The binder covers a mostly helical surface of the hemin receptor, where a broad patch of leucine, valine and aromatic side chains is interspersed with lysines, arginines, histidines and acidic residues. All structures and outcomes described here are computed predictions, and none has been measured experimentally.

Target sequence: MIATELGVEPPDSEQVKLVKTCWKTLAGRRAEMVRCFYGRLFELEPSLKGSLFRDTDMEQQGKKLEDTLSFVVKGLDHFEFLVPAVGHLGQRHLEYGVKDGHYELLREALLDALRSTLGDGFGVPESGAWGATYDFLAAIMKQGPSAPARTVPGIDG

Starting design, an 86-residue minibinder: SEGEEIDKKFDSLFSVLRKDKISDKEIQEQVKILSELFGLPESFFLKKVEELRKKGFSNKEILKYLLYEFFGYNGFYSIFFFLINN

Predicted complex (target, then binder):
């Protein structure tokens, strides 16, 4: 298992199993979970409410989030590909001024959405597993790529 | 379900990426999957493949590039776009 430069440990094998089981259970309800995520996000930060263009934009954004989460969950067994991909994602966030408070807001909204849609299937072990996974990936995103810039595609991973 | 189909697509992508060598047929199959995931024409991805192949990159290097470039854009706009545009 790869540790981040910030000392945040990746989820262990049992936690990975819990995350994957939750995601599989949601296979028919991921759009509902994503709607809960954005709803909770807007409750936590009301100023976002007026920035979104209507239901069409939310549907597109929701699908992108579903696919991003699927990539993340399936990639938990493939850190050699997941970690560089998340690092590239983090670089874009740093360039656009995403701050630590944003990561905490997203963490709360995500865990709340999973609990709301999974119900009794989302207890303390599941919450811990998703939290550990999120914290690990957020630490990678906050680091950004630490290697010098290169002209060759895809080499940072 | 839709979720199960998406999961299969990523399972396929990671399975191919782990191979030591990726055949031309395999990269074409993965391009179709990427096209479906990102809503861009297959021809867009095939043009990118051709460009990188002319520069001497292997199919594995090319597939990694496509994944990193398009995952980064897709993930950024799905998660953080709203926070930084307010």
């Amino acid at each position: 298992m790869i540790a981040t430069e910030l000392g945040v440990e990746p989820p262990d094998s049992e936690q990975v199993k819990l995350v994957k089981t939750c995601w599989k259970t949601l296979a028919g309800r991921r759009a509902e979970m994503v709607r809960c995520f954005y709803g909770r996000l807007f409750e936590l930060e009301p100023s976002l409410k007026g920035s979104l263009f209507r239901d069409t934009d939310m549907e597109q954004q929701g699908k992108k989030l579903e696919d991003t989460l699927s990539f993340v969950v399936k990639g938990l067994d493939h850190f050699e590909f997941l970690v560089p991909a998340v690092g590239h994602l983090g670089q874009r966030h740093l360039e656009y001024g995403v701050k630590d408070g944003h990561y905490e807001l997203l963490r709360e909204a995500l865990l709340d959405a999973l609990r709301s849609t999974l119900g009794d299937g989302f207890g303390v072990p599941e919450s811990g597993a998703w939290g550990a996974t999120y914290d690990f990936l957020a630490a990678i995103m906050k680091q950004g790529p630490s290697a010098p810039a290169r002209t060759v595609p895809g080499i940072d991973g | 379900s839709e979720g199960e189909e998406i999961d299969k697509k990523f399972d396929s992508l990671f399975s191919v990426l782990r191979k030591d060598k990726i055949s031309d047929k395999e990269i074409q199959e993965q391009v179709k999957i990427l096209s479906e995931l990102f809503g861009l024409p297959e021809s867009f991805f095939l043009k990118k493949v051709e460009e990188l192949r002319k520069k001497g990159f292997s199919n594995k290097e090319i597939l990694k590039y496509l994944l990193y470039e398009f995952f980064g854009y897709n993930g950024f706009y799905s998660i953080f776009f709203f926070l930084i545009n307010n």

The binder meets this surface mainly through its first and fourth helices. Each design is compared with the parent, meaning the best design up to that point.

The first design carries p.Asn74Gln in the fourth helix, where the asparagine rests against target Lys64. Predicted binding is essentially unchanged, and the mutation is not kept. Glutamine touches the same lysine, so the longer amide appears to add little, even though binder Glu69 gains a salt bridge to target Arg92.

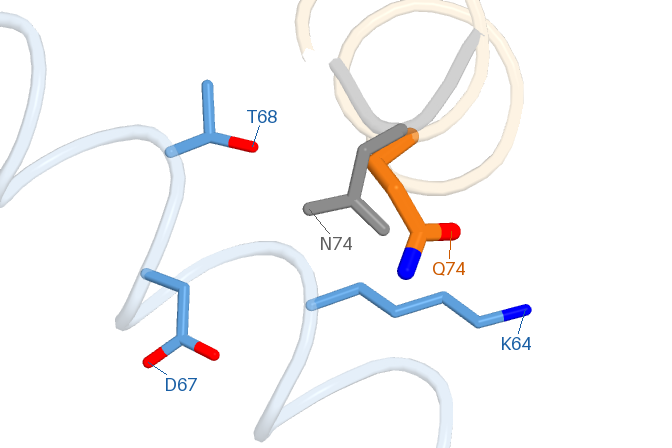
The p.Asn74Gln site, with the old side chain in gray, the new one in orange and target Lys64, Asp67 and Thr68 in blue. Only one of the repeated predictions is pictured each time, with dashes for its possible hydrogen bonds; a bond that most other predictions lack is treated as absent in the text.

In the same helix, p.Tyr77Glu replaces a tyrosine that only grazes target Gln61 and Lys64. The design is level with the parent by the score, and tyrosine stays. The glutamate forms a salt bridge with target Lys64 and a backbone hydrogen bond with Gln61. The cost of drawing charged groups out of water may cancel the benefit of pairing them.

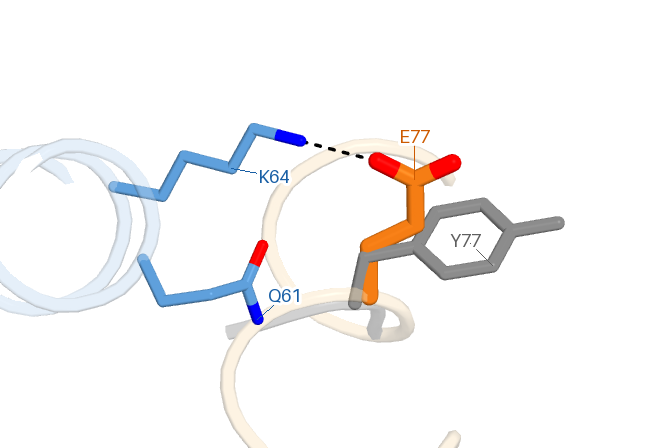
Binder p.Tyr77Glu beside target Gln61 and Lys64.

The mutation p.Ile6Tyr alters a first-helix residue in faint contact with target Lys63, Asp67 and Ser70. This design is predicted to bind much more weakly and is discarded. Tyrosine hydrogen-bonds to target Lys63 and Asp67, but binder Gly3 loses its backbone hydrogen bonds to target Ala27 and Arg30, and binder Asp7 loses its salt bridge to that arginine. The bulky ring probably displaces the start of the helix.

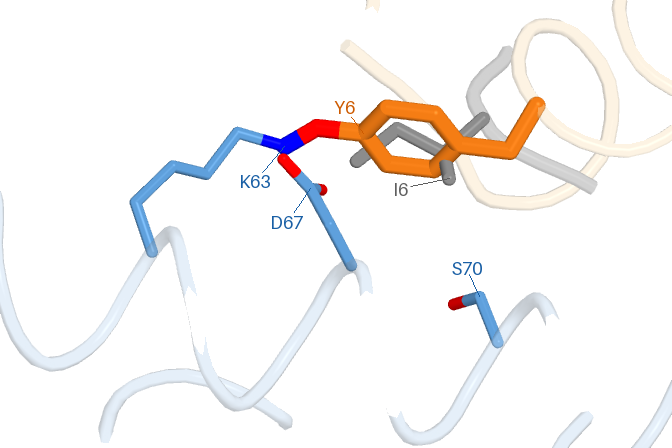
Binder p.Ile6Tyr with target Lys63, Asp67 and Ser70.

With p.Glu69Ile, a hydrophobic side chain replaces a fourth-helix glutamate that has no consistent target partner in the parent. Predicted binding stays about the same, and the parent stands. Isoleucine finds no partner either, which likely explains the indifference, although binder Leu83 and Asn86 lose contacts with target Leu106 and Ser51, respectively.

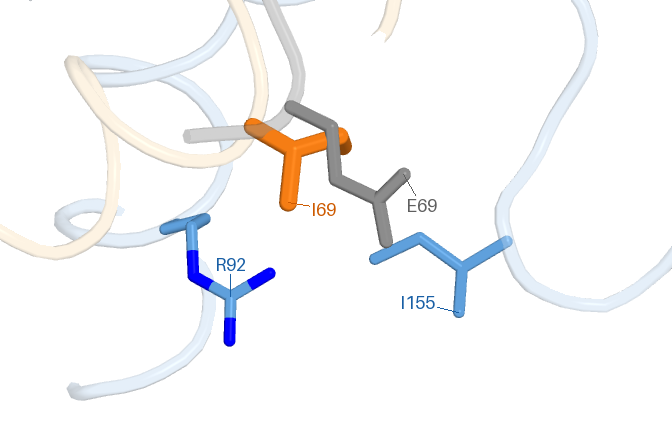
The p.Glu69Ile site with target Arg92 and Ile155.

In the first helix, p.Asp7Gly removes a side chain that forms a salt bridge with target Arg30, hydrogen-bonds to Ser70 and lies against Lys74. The design is far inferior by the score, so aspartate is retained. The mutant cannot be placed reliably on the target, leaving its contacts unknown. Loss of the polar anchor is a plausible cause, as is the tendency of glycine to destabilize helices.

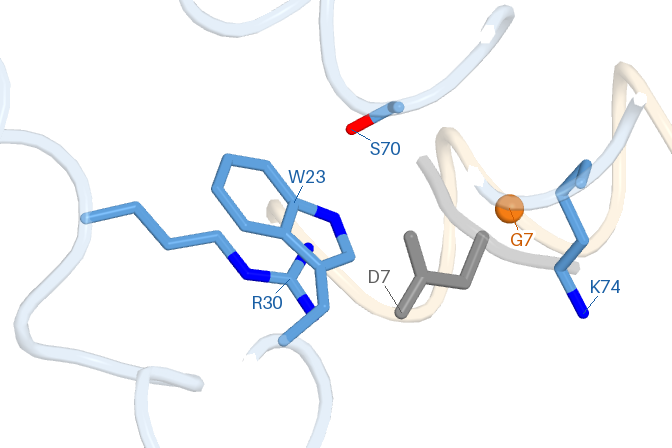
Binder p.Asp7Gly with target Trp23, Arg30, Ser70 and Lys74.

Further along that helix, p.Leu17Phe changes a leucine that sits against target Phe81. Predicted binding is much weaker, and the mutation is dropped. The new ring still meets Phe81, and binder Tyr68 joins it there, but the hydrogen bonds from binder Asp7 to target Ser70 and from binder Asn86 to target Ser51 disappear. A larger, stiffer side chain may alter how the whole helix sits.

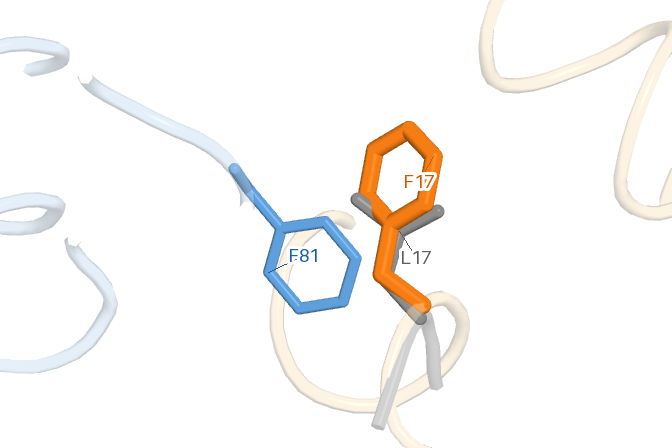
Binder p.Leu17Phe next to target Phe81.

The design with p.Ile6His returns to the isoleucine that skims target Lys63, Asp67 and Ser70. It is far inferior to the parent by the score and is set aside. Histidine hydrogen-bonds to target Lys63 and Asp67, while binder Asp7 loses its bond to target Ser70 and binder Phe10 loses contact with target Asp67. Both polar rings tried here seem to make their new bonds at the expense of neighboring interactions.

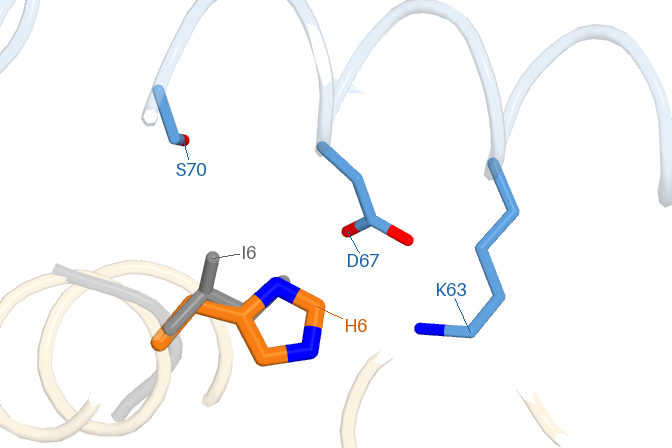
The p.Ile6His site with target Lys63, Asp67 and Ser70.

The mutation p.Lys64Ser shortens the binder's own Lys64, a fourth-helix residue lying against target Phe81. The design is predicted to bind more weakly, and lysine remains. Serine scarcely reaches the ring, and binder Asn86 loses its contacts with target Leu48 and Ser51. The long hydrocarbon stem of lysine probably supplies nonpolar contact that serine cannot.

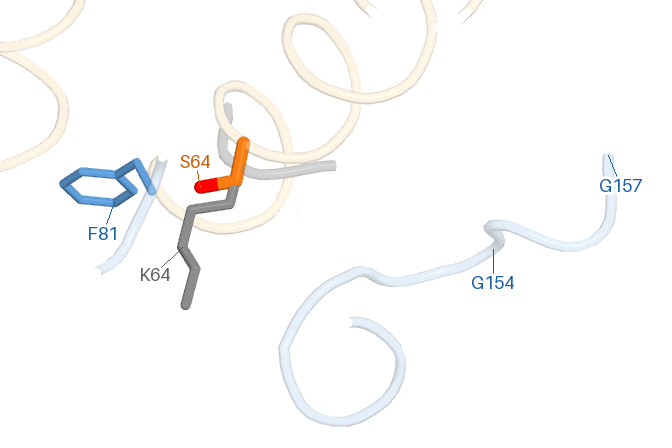
Binder p.Lys64Ser with target Phe81, Gly154 and Gly157.

In p.Leu17Tyr, a phenol ring takes the place of the leucine touching target Phe81. Predicted binding is far weaker, so leucine is kept. Tyrosine maintains that contact and binder Leu67 and Tyr68 also close in on Phe81, yet binder Asp7 loses its bond to target Ser70 and binder Phe10 parts from target Asp67. Since phenylalanine fares similarly, aromatic bulk is a likelier cause than the hydroxyl group.

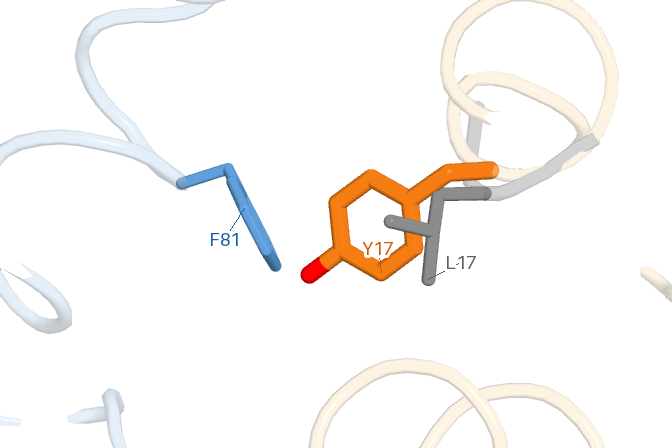
The p.Leu17Tyr site beside target Phe81.

The mutation p.Gly72Ser adds a small polar side chain where the fourth helix only brushes target Leu89 and Arg92. This design is predicted to bind more tightly and becomes the parent. Serine hydrogen-bonds to target Arg92, and binder Glu69 forms a salt bridge with the same arginine, while binder Asn86 loses its bond to target Ser51. That salt bridge also appears with p.Asn74Gln without benefit, so the gain more likely comes from the serine, through its hydrogen bond or a steadier helix.

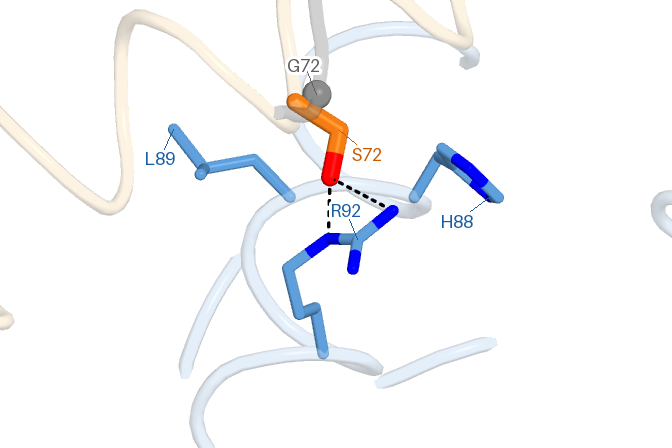
Binder p.Gly72Ser with target His88, Leu89 and Arg92.

One helical turn away, p.Gly75Ala adds a methyl group to a residue in marginal contact with target Thr68, Leu89 and His93. The design is superior by the score and becomes the parent, now carrying p.Gly72Ser + p.Gly75Ala. Alanine settles against target Leu89, although binder Phe76 loses contact with target Arg92. The methyl probably fills a small hydrophobic gap, and alanine also favors a helix more than glycine does.

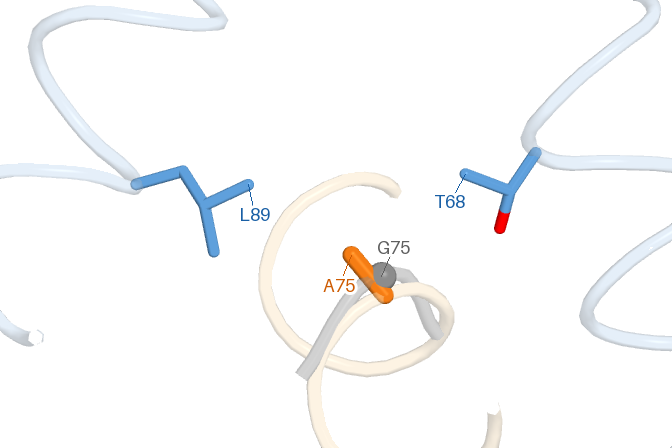
Binder p.Gly75Ala with target Thr68 and Leu89.

On this parent, p.Tyr77Glu replaces a tyrosine that now leans on target Lys64. Predicted binding is little altered, and the mutation is not adopted. This time the glutamate only grazes target Gln61 and Lys64, with no salt bridge. A neutral result in both backgrounds suggests that the position has little preference between the ring and the acid.

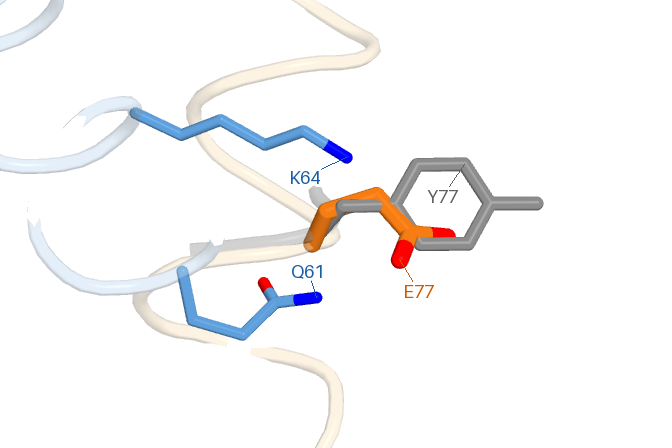
The p.Tyr77Glu site with target Gln61 and Lys64.

In the binder's C-terminal loop, p.Ile84Val trims a side chain that touches target Tyr96. The design is comparable to the parent by the score, and isoleucine stays. Valine contacts both Tyr96 and Val98 of the target, so a slightly smaller branched residue appears to serve equally well.

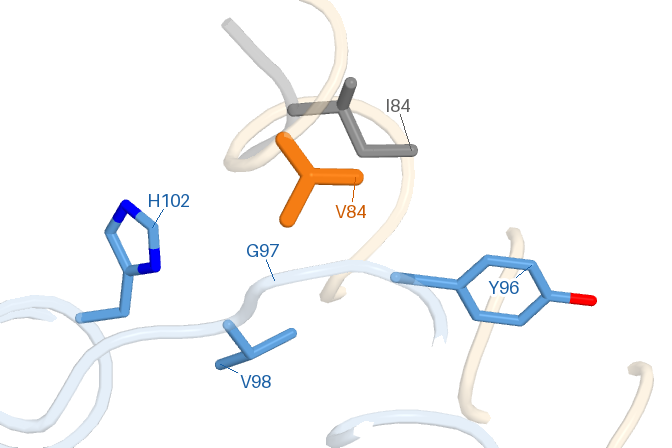
Binder p.Ile84Val with target Tyr96, Gly97, Val98 and His102.

The mutation p.Ile79Leu moves the branch point of a fourth-helix side chain nestled against target Leu65 and Leu106. Predicted binding holds steady, and the parent is retained. Leucine keeps target Leu65 and exchanges Leu106 for Phe37, apparently trading one hydrophobic contact for another of similar worth.

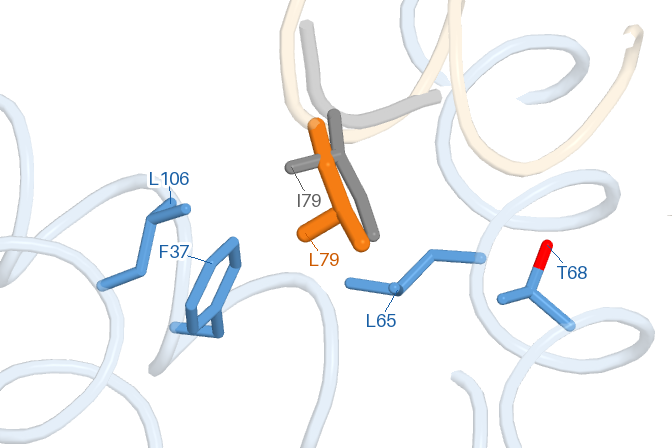
Binder p.Ile79Leu among target Phe37, Leu65, Thr68 and Leu106.

With p.Phe14Arg, a charged side chain replaces a first-helix ring surrounded by target Phe71, Lys74, Gly75, His78 and Phe81. The design is predicted to bind far more weakly and is rejected. Arginine hydrogen-bonds to target His78, pairs with Glu80 and still touches Phe81, but the binder shifts position, and its Gly3 and Asp7 lose their links to target Ala27 and Arg30. The new polar contacts seemingly cannot replace a ring seated in this largely nonpolar pocket.

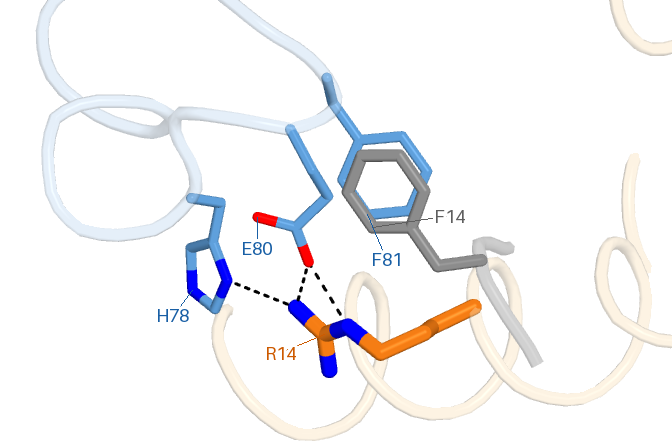
Binder p.Phe14Arg with target His78, Glu80 and Phe81, the parent binder being overlaid on the new pose.

A turn earlier in the helix, p.Phe10Gly removes a ring that lies across target Asp67, Ser70, Phe71 and Lys74. Predicted binding is much weaker, and phenylalanine is kept. Glycine makes no lasting contact with the target, and binder Gly3 and Asp7 again lose their links to target Ala27 and Arg30. An empty space and a more flexible backbone probably combine to loosen the first helix.

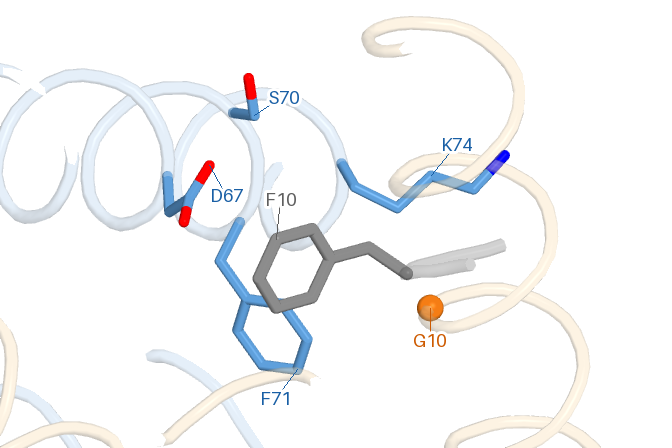
The p.Phe10Gly site with target Asp67, Ser70, Phe71 and Lys74.

The mutation p.Phe44Val falls in the third helix, at a residue with no persistent target contact. The design is on a par with the parent by the score and is not carried forward. Valine likewise stays clear of the target, which probably explains the lack of effect.

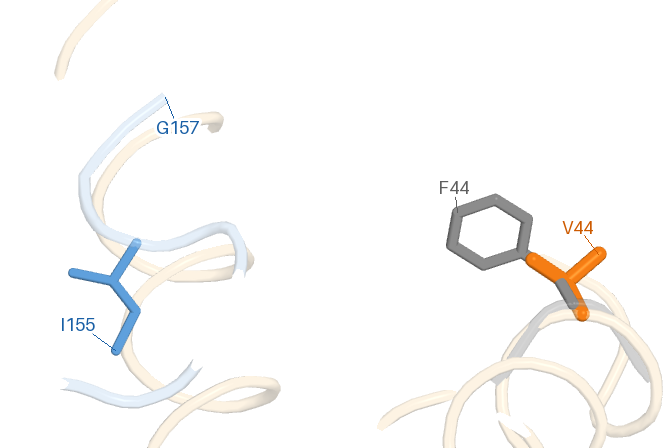
Binder p.Phe44Val with target Ile155 and Gly157.

The best design overall is p.Gly72Ser + p.Gly75Ala. It is far superior to the starting design by the score, and its interface is predicted with confidence.

Final sequence: SEGEEIDKKFDSLFSVLRKDKISDKEIQEQVKILSELFGLPESFFLKKVEELRKKGFSNKEILKYLLYEFFSYNAFYSIFFFLINN

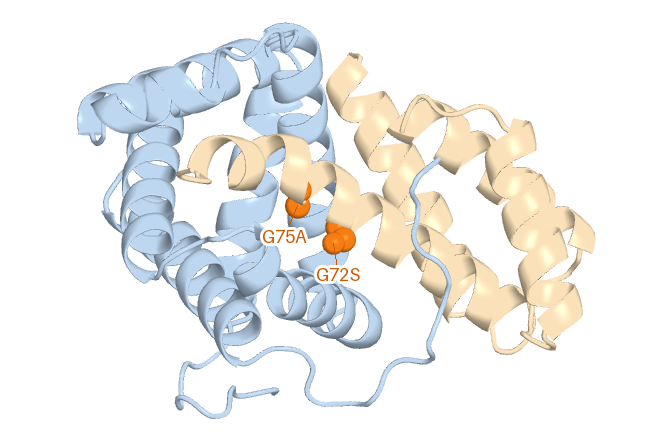
The whole final complex, with the target in pale blue, the binder in pale orange and the side chains from p.Gly72Ser + p.Gly75Ala as orange spheres.

Against this target, the predictions favor a first helix held by both polar and aromatic anchors. These are an aspartate at binder position 7, facing target Arg30 and Ser70, and phenylalanines at positions 10 and 14, facing target Phe71 and Lys74. Around target Phe81, they prefer leucine to an aromatic ring at binder position 17, and the long lysine to serine at position 64.

On the fourth helix, the predictions favor small side chains over glycine: serine at position 72, near target Arg92, and alanine at position 75, against target Leu89. The serine's hydrogen bond is not among the steady contacts of the final complex, so its exact role remains uncertain. Binder Phe71, Ile79, Phe80, Phe82 and Leu83 cover the target's hydrophobic patch in the model, although only position 79 is probed, and it accepts leucine. Binder positions 44, 69, 74, 77 and 84 tolerate the substitutions tried without predicted gain.

The predictions disfavor polar rings at binder position 6, aromatic bulk at 17, arginine at 14, and glycine at 7 or 10. In these models, a new hydrogen bond or salt bridge does not make up for disturbing the existing contacts of the first helix.